Target, the single-stranded DNA-binding protein of Neisseriaceae: MIDGVLSGKLLLPPKTMYTVRGTEYVIAKMTVYGYANSNLQVENLDGDIIAFDRAVCAELKNKKQGDVFSILGTITPILKKKPSTGQELPLTLYITARKLYDGYVTDQARGKGKIFQVLGC

Starting nanobody: DVQLVESGGGLVQAGGSLRVSCAASGRISPFYFRGWFRQAPGKEREFVAAIFTDDGSAYYADSVKGRFTISRDSAKNTVYLQMNSLKPEDTAVYYCAAIMFGFVEDVDEEDNVDYWGQGTQVTVSS

A model of the two together, with the target as the first chain:
Amino acid sequence: MIDGVLSGKLLLPPKTMYTVRGTEYVIAKMTVYGYANSNLQVENLDGDIIAFDRAVCAELKNKKQGDVFSILGTITPILKKKPSTGQELPLTLYITARKLYDGYVTDQARGKGKIFQVLGC
Amino acid sequence: DVQLVESGGGLVQAGGSLRVSCAASGRISPFYFRGWFRQAPGKEREFVAAIFTDDGSAYYADSVKGRFTISRDSAKNTVYLQMNSLKPEDTAVYYCAAIMFGFVEDVDEEDNVDYWGQGTQVTVSS
Repeated sequence: MIDGVLSGKLLLPPKTMYTVRGTEYVIAKMTVYGYANSNLQVENLDGDIIAFDRAVCAELKNKKQGDVFSILGTITPILKKKPSTGQELPLTLYITARKLYDGYVTDQARGKGKIFQVLGC
Repeated sequence: DVQLVESGGGLVQAGGSLRVSCAASGRISPFYFRGWFRQAPGKEREFVAAIFTDDGSAYYADSVKGRFTISRDSAKNTVYLQMNSLKPEDTAVYYCAAIMFGFVEDVDEEDNVDYWGQGTQVTVSS
């Protein structure tokens, strides 16, 4: 289990879902940005986002395709196989969103052992 | 990792009933949907039923509506499929499924399943 902050770009408009008993949840797909600096470029990954918290759902529904934002949440990397063929599917990050931040988390906001301010600078 | 273990399969006469169980072990949260698929020889794996673990919302394939009931025991982290009025065409390997990120309209696709059980054979004789 990984808890953390991801930044990325929304690929499609968010989709609002309701269960037959009326529980609301919101799903979205994003490109999760890999870390990059002058010496390193980590590849981007596919991310699938789910939100159940009412406030998080409301914020996510306001996002538009192409928006860049950050998510605090629980991150579960999944590598699946199709049962019929045994084909390995690409790695996907599944994110249960607990909080959204506008904008992109920078290297300075993350700090190396220092106190940081995310998205407020 | 999550492990899914099915039990309760077997041989039953047409018109009979059978209950299959799927216990999950390991780190179980956040699997929001649990369900069952089945695969008959020479056929593709098909959706049977799913349950949303928070509110107990249940979803069924048309071929089993009214005959099958999915339920859960959250304390045991176990889902059940009660199969009544069984027909020979219900003969299949029944696979337990766990889905972190599922939706009613798309939950019937096997590509959306994150973890599979090993399967349990259900055979309905005429």

The site spans several target strands and adjoining loops. With each chain numbered sequentially rather than by an antibody scheme, the binder's CDR1 sets Tyr32 against target Ile50 and Phe52, while CDR2 hydrogen-bonds along target Thr19 to Thr23. CDR3 covers strand residues including target Ile27, Ile50 and Tyr94, and forms salt bridges with target Lys80 and Lys82. All structures and binding outcomes here are computed predictions, not measurements. Each candidate is compared with the reference, the best design so far.

What does M100P do in CDR3? It ranks worse than the starting design. Binder Met100 rests against target Thr76 and Tyr94, and the candidate cannot be placed reliably. Proline's shorter reach or constrained backbone may be a poor fit in this setting.

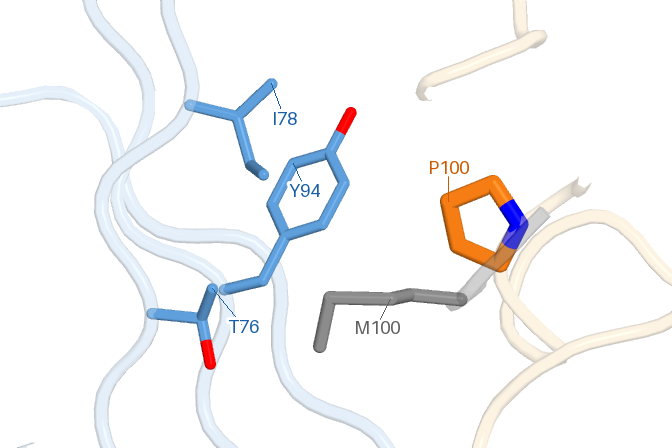
M100P overlaid on the reference pose, with the old side chain gray, the new one orange, and target Thr76, Ile78 and Tyr94 blue. Dashes in these pictures mark polar contacts in a single prediction; the text goes by what most predictions agree on, which may be fewer bonds.

How does P30I/D106E/D114A fare? It scores far above the reference and replaces it. In CDR1, Ile30 packs against target Met1 and Thr76, where proline only grazed the surface. In CDR3, Ala114 trades a salt bridge to target Lys80 and contacts with Tyr94 for packing on Ile78, while Glu106 makes no lasting contact. Better nonpolar fit may explain the gain, but no mutation is isolated.

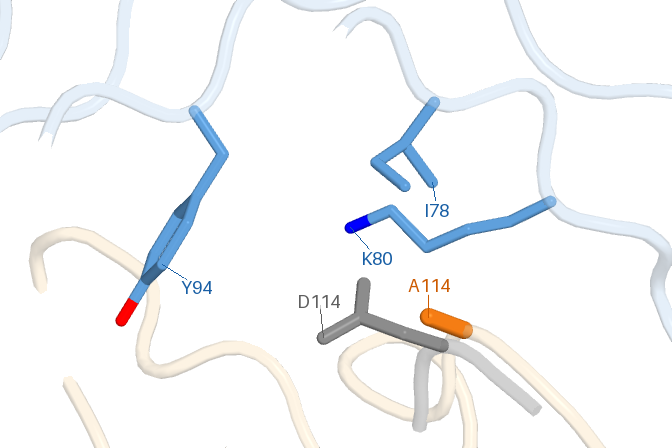
D114A beside target Ile78, Lys80 and Tyr94.

What follows from Y32I/F52N/D55G in CDR1 and CDR2? It is predicted to weaken binding greatly, with no dependable pose. The binder loses aromatic rings that both touch target Phe52, along with Asp55's hydrogen bonds to target Thr19 and Thr23. Any of these losses could matter.

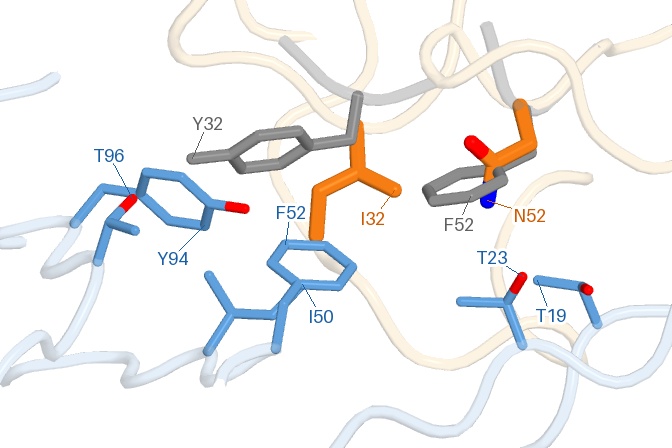
Y32I/F52N overlaid on the reference pose, with target Thr19, Thr23, Ile50, Phe52, Tyr94 and Thr96.

Where does I99E in CDR3 rank? It ranks far worse. Binder Ile99 has no steady target contact and the candidate's pose is uncertain, so contacts offer no explanation. The charge might disturb the loop's own packing.

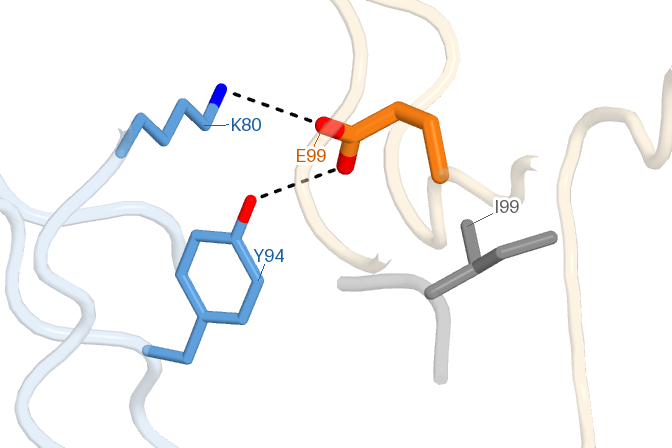
I99E near target Lys80 and Tyr94.

What about D55G alone? It is computed to be strongly unfavorable, and no reliable complex emerges. Glycine removes the CDR2 carboxylate that bonds to target Thr19 and Thr23, suggesting that this polar group anchors the loop.

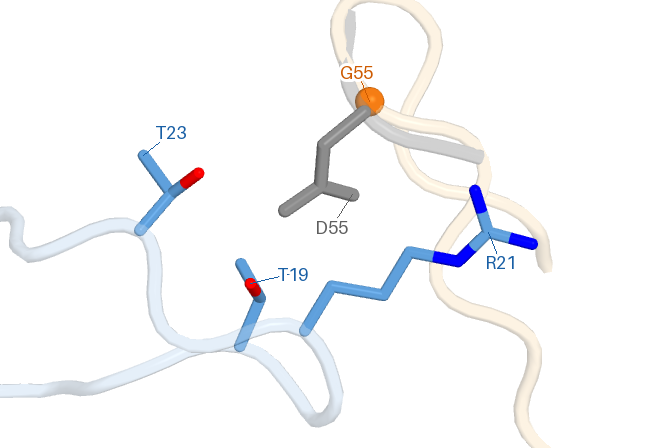
D55G overlaid on the reference pose, with target Thr19, Arg21 and Thr23.

How does F33Q/F52Y/D111V compare? It scores far below the reference, with its placement unresolved. It removes the CDR1 ring against target Tyr25, adds a hydroxyl to the CDR2 ring beside target Thr19, and eliminates the CDR3 charge paired with target Lys82. These effects cannot be separated.

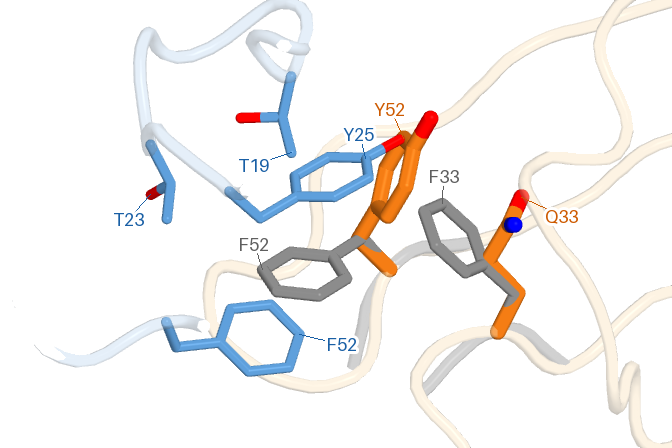
F33Q/F52Y overlaid on the reference pose, with target Thr19, Thr23, Tyr25 and Phe52.

What is the effect of F33Y/D55Y/D111E? It is predicted to impair binding severely and yields no trustworthy pose. Binder positions 33 and 111 keep their ring and charge, so replacing the small, hydrogen-bonding Asp55 with a bulky ring is a plausible but unproven cause.

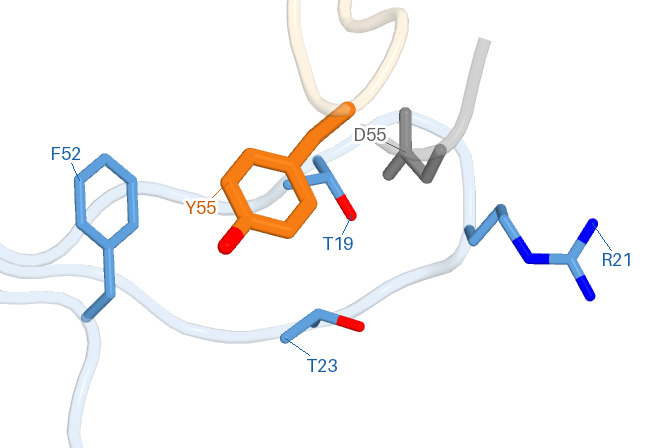
D55Y with target Thr19, Arg21, Thr23 and Phe52.

How is D55N tolerated? It ranks far worse, without a settled pose. Asparagine keeps aspartate's size but swaps a charged oxygen for a hydrogen-bond donor. The target's Thr19 and Thr23 hydroxyls and nearby Arg21 may prefer a negatively charged acceptor.

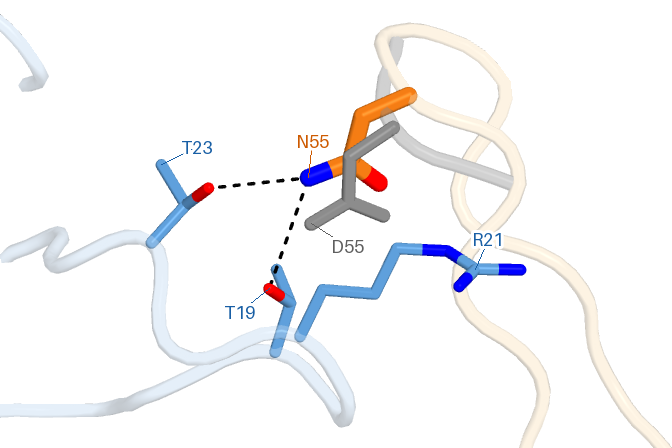
D55N with target Thr19, Arg21 and Thr23.

What does G102F bring to CDR3? It scores about level with the reference, which stays. The Phe102 backbone hydrogen-bonds to target Tyr25, while binder Phe31 and Met100 gain packing on target Tyr94 and Lys80, respectively. Added contacts need not mean a better design.

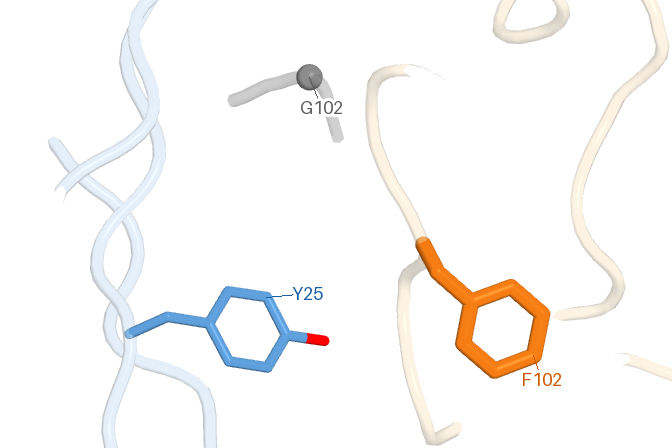
G102F near target Tyr25, with the reference overlaid on the candidate's pose.

What happens with S57H in CDR2? It is computed to be highly unfavorable, and its position on the target is unclear. Binder Ser57 touches target Val20 and hydrogen-bonds to Thr19 and the Arg21 backbone. Histidine is probably too large to reproduce that close arrangement.

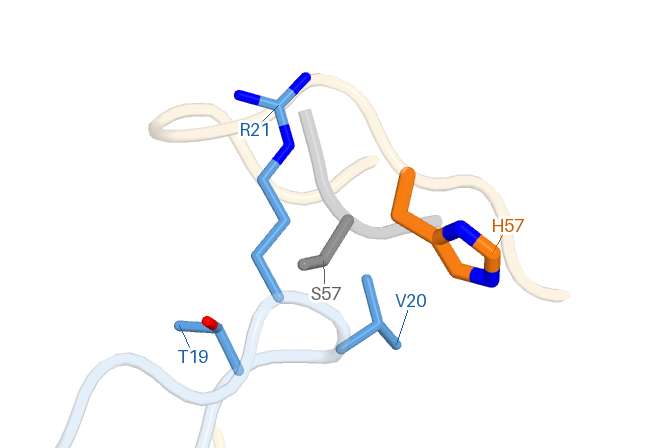
S57H with target Thr19, Val20 and Arg21.

How does I30L/Y59Q/Y115F score? It scores below the reference. Leu30 only brushes the target where isoleucine packed against Met1 and Thr76, Gln59 loses tyrosine's packing and hydrogen bond at target Val20, and Phe115 drops a faint contact with target Ile78. New contacts from binder Phe31 and Met100 apparently fail to compensate.

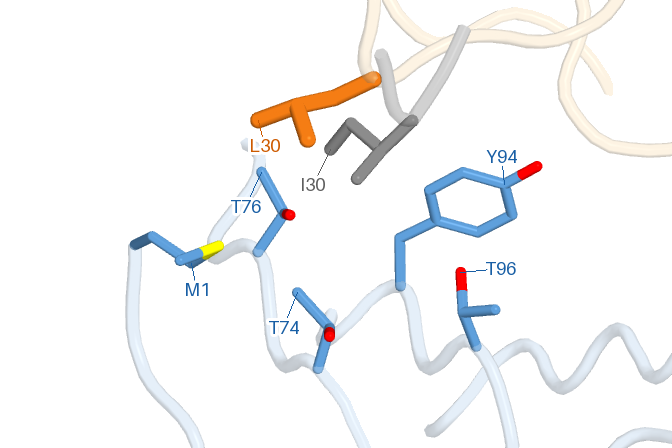
I30L with target Met1, Thr74, Thr76, Tyr94 and Thr96.

What does F52S do to the binder? It is predicted to weaken binding sharply, leaving no clear pose. The binder's ring lies against target Thr19, Thr23 and Phe52, a patch that serine is probably too small to cover.

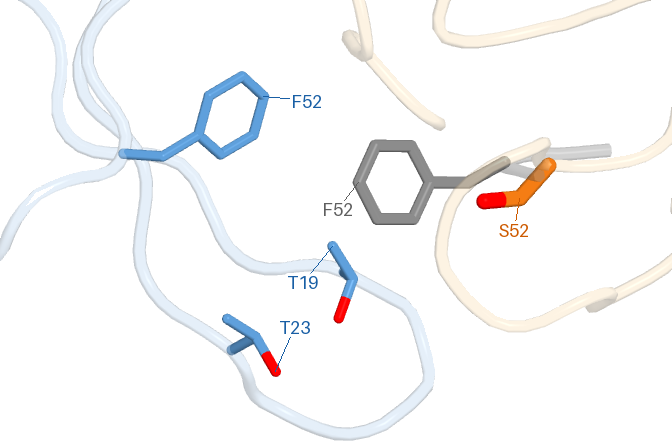
Binder F52S with target Thr19, Thr23 and Phe52.

Where does F33Y/D55K/G102L land? It scores far below the reference and cannot be positioned with confidence. Lys55 reverses the binder's charge beside target Arg21, which fits the earlier losses at this position, although the other mutations may contribute.

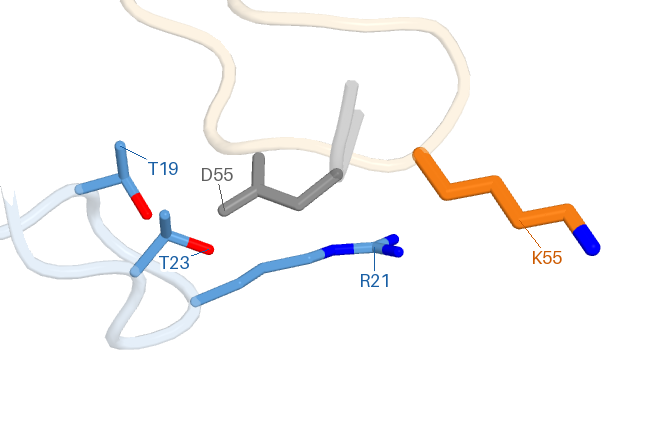
D55K overlaid on the reference pose, with target Thr19, Arg21 and Thr23.

How does CDR3 respond to F101L/G102W/V113W? The candidate ranks far worse, with uncertain geometry. It removes the Phe101 ring from target Ile27 and Ile50 and puts tryptophans at positions that scarcely reach the target. Lost packing and crowding are both possible.

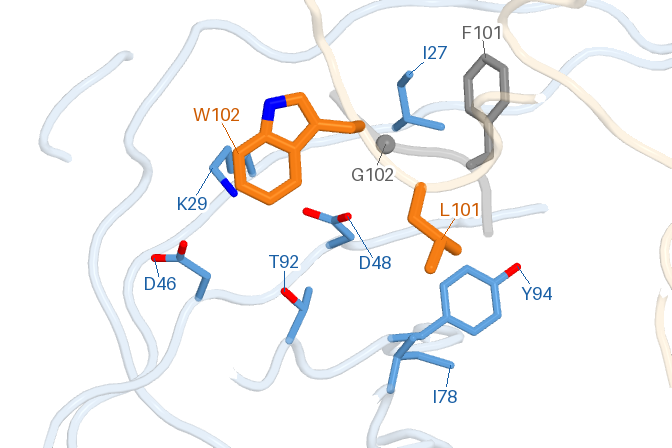
F101L/G102W with target Ile27, Lys29, Asp46, Asp48, Ile78, Thr92 and Tyr94.

What about G102L alone? It is predicted to improve binding and becomes the reference. Leu102 only skims target Met17 and Tyr25, while binder Phe31 gains packing on target Tyr94 and binder Met100 on target Lys80. G102F makes those same gains without benefit, so the contacts do not explain leucine's advantage.

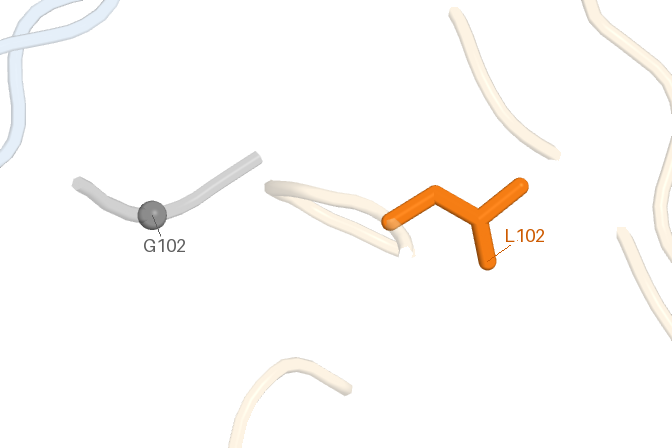
G102L, with the previous reference overlaid on the new pose and no target residue close enough to draw.

What results from F52N/D54L/M100P? It ranks better and is carried forward, in a shifted pose. Leu54, replacing an unengaged aspartate, packs against target Tyr25 and Phe52 and bonds backbone to backbone with Val20. Asn52 gives up ring packing for a hydrogen bond to target Tyr25, and Pro100 keeps only the packing on target Tyr94. Binder Ile30 gains target Ile78 and Tyr94, binder Phe33 leaves target Tyr25, and Asp55 now packs on target Thr19 without hydrogen-bonding to it. F52N and M100P both appear in earlier losing candidates, so context seems to matter: Leu54 may take over the lost ring's nonpolar role, though no candidate tests it alone.

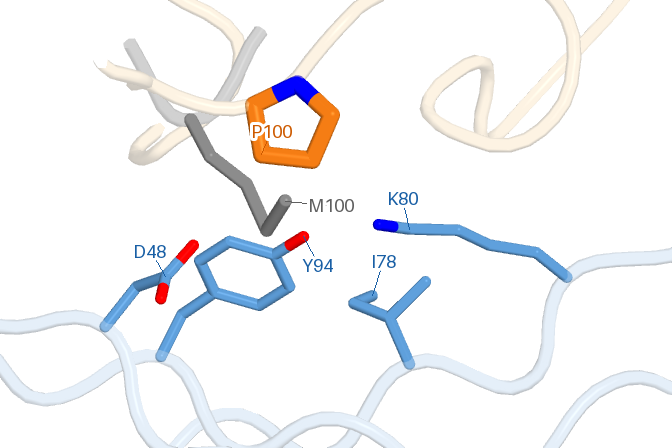
M100P with target Asp48, Ile78, Lys80 and Tyr94.

How does N52A/F101W/N112Q fare? It is computed to be very unfavorable, with no convincing pose. Alanine cannot keep Asn52's hydrogen bond to target Tyr25, and tryptophan may overfill Phe101's place among target Asp48, Ile49, Ile50 and Tyr94. Binder Asn112 hardly meets the target, but its mutation cannot be excluded as a cause.

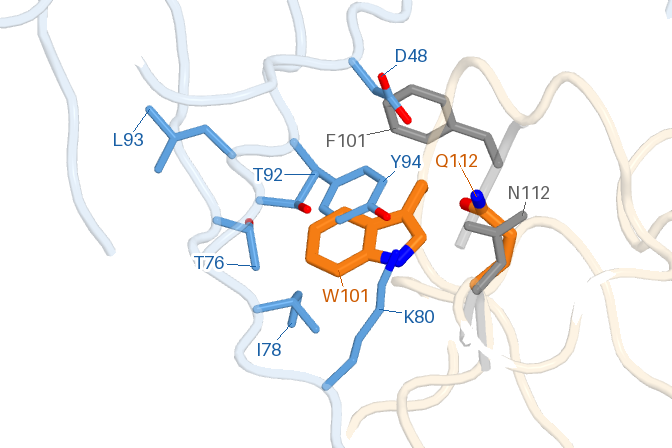
F101W/N112Q overlaid on the reference pose, with target Asp48, Thr76, Ile78, Lys80, Thr92, Leu93 and Tyr94.

What does V104P do in CDR3? It is predicted to strengthen binding and is kept. Valine only grazes target Lys15, whereas proline packs against both Lys15 and Met17. Its ring may also hold the loop in a shape suited to that strand.

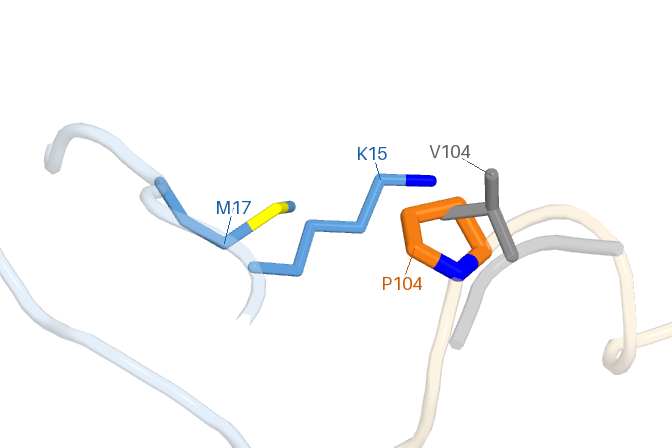
V104P with target Lys15 and Met17.

The best design overall carries P30I/F52N/D54L/M100P/G102L/V104P/D106E/D114A, ranks far better than the start and has a confidently predicted interface: DVQLVESGGGLVQAGGSLRVSCAASGRISIFYFRGWFRQAPGKEREFVAAINTLDGSAYYADSVKGRFTISRDSAKNTVYLQMNSLKPEDTAVYYCAAIPFLFPEEVDEEDNVAYWGQGTQVTVSS

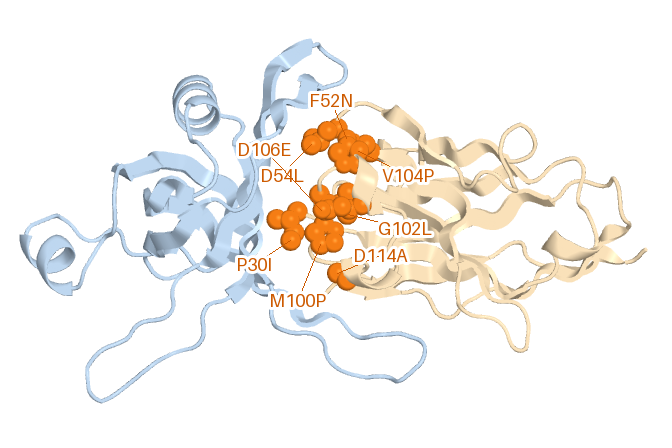
The final complex, with the target pale blue, the binder pale orange and side chains that differ from the start as orange spheres.

The predictions favor a binder that covers the target's strands with well-fitted nonpolar side chains. Binder Ile30 lies on target Thr76, Ile78 and Tyr94, binder Tyr32 and Phe101 flank target Ile50, and binder Phe103 and Pro104 cover the area around target Lys15, Met17 and Ile27. Leucine is preferred at binder position 102, despite little direct contact. In CDR2, the favored combination is hydrogen-bonding Asn52 and hydrophobic Leu54 at target Tyr25, introduced together with CDR3's Pro100, while Asp55 and small, polar Ser57 are retained. Around this core, the binder's acidic Glu105, Glu106 and Asp111 pair with target Lys15, Lys29 and Lys82, respectively.

On the binder, the predictions argue against replacing Asp55, even with asparagine, and against histidine at 57, glutamate at 99, or serine at 52 or proline at 100 as lone changes. Phe101 seems best retained, though its replacements are tested only in combination. A salt bridge need not be preserved at all costs, since Asp114's is lost in a candidate with a large predicted gain.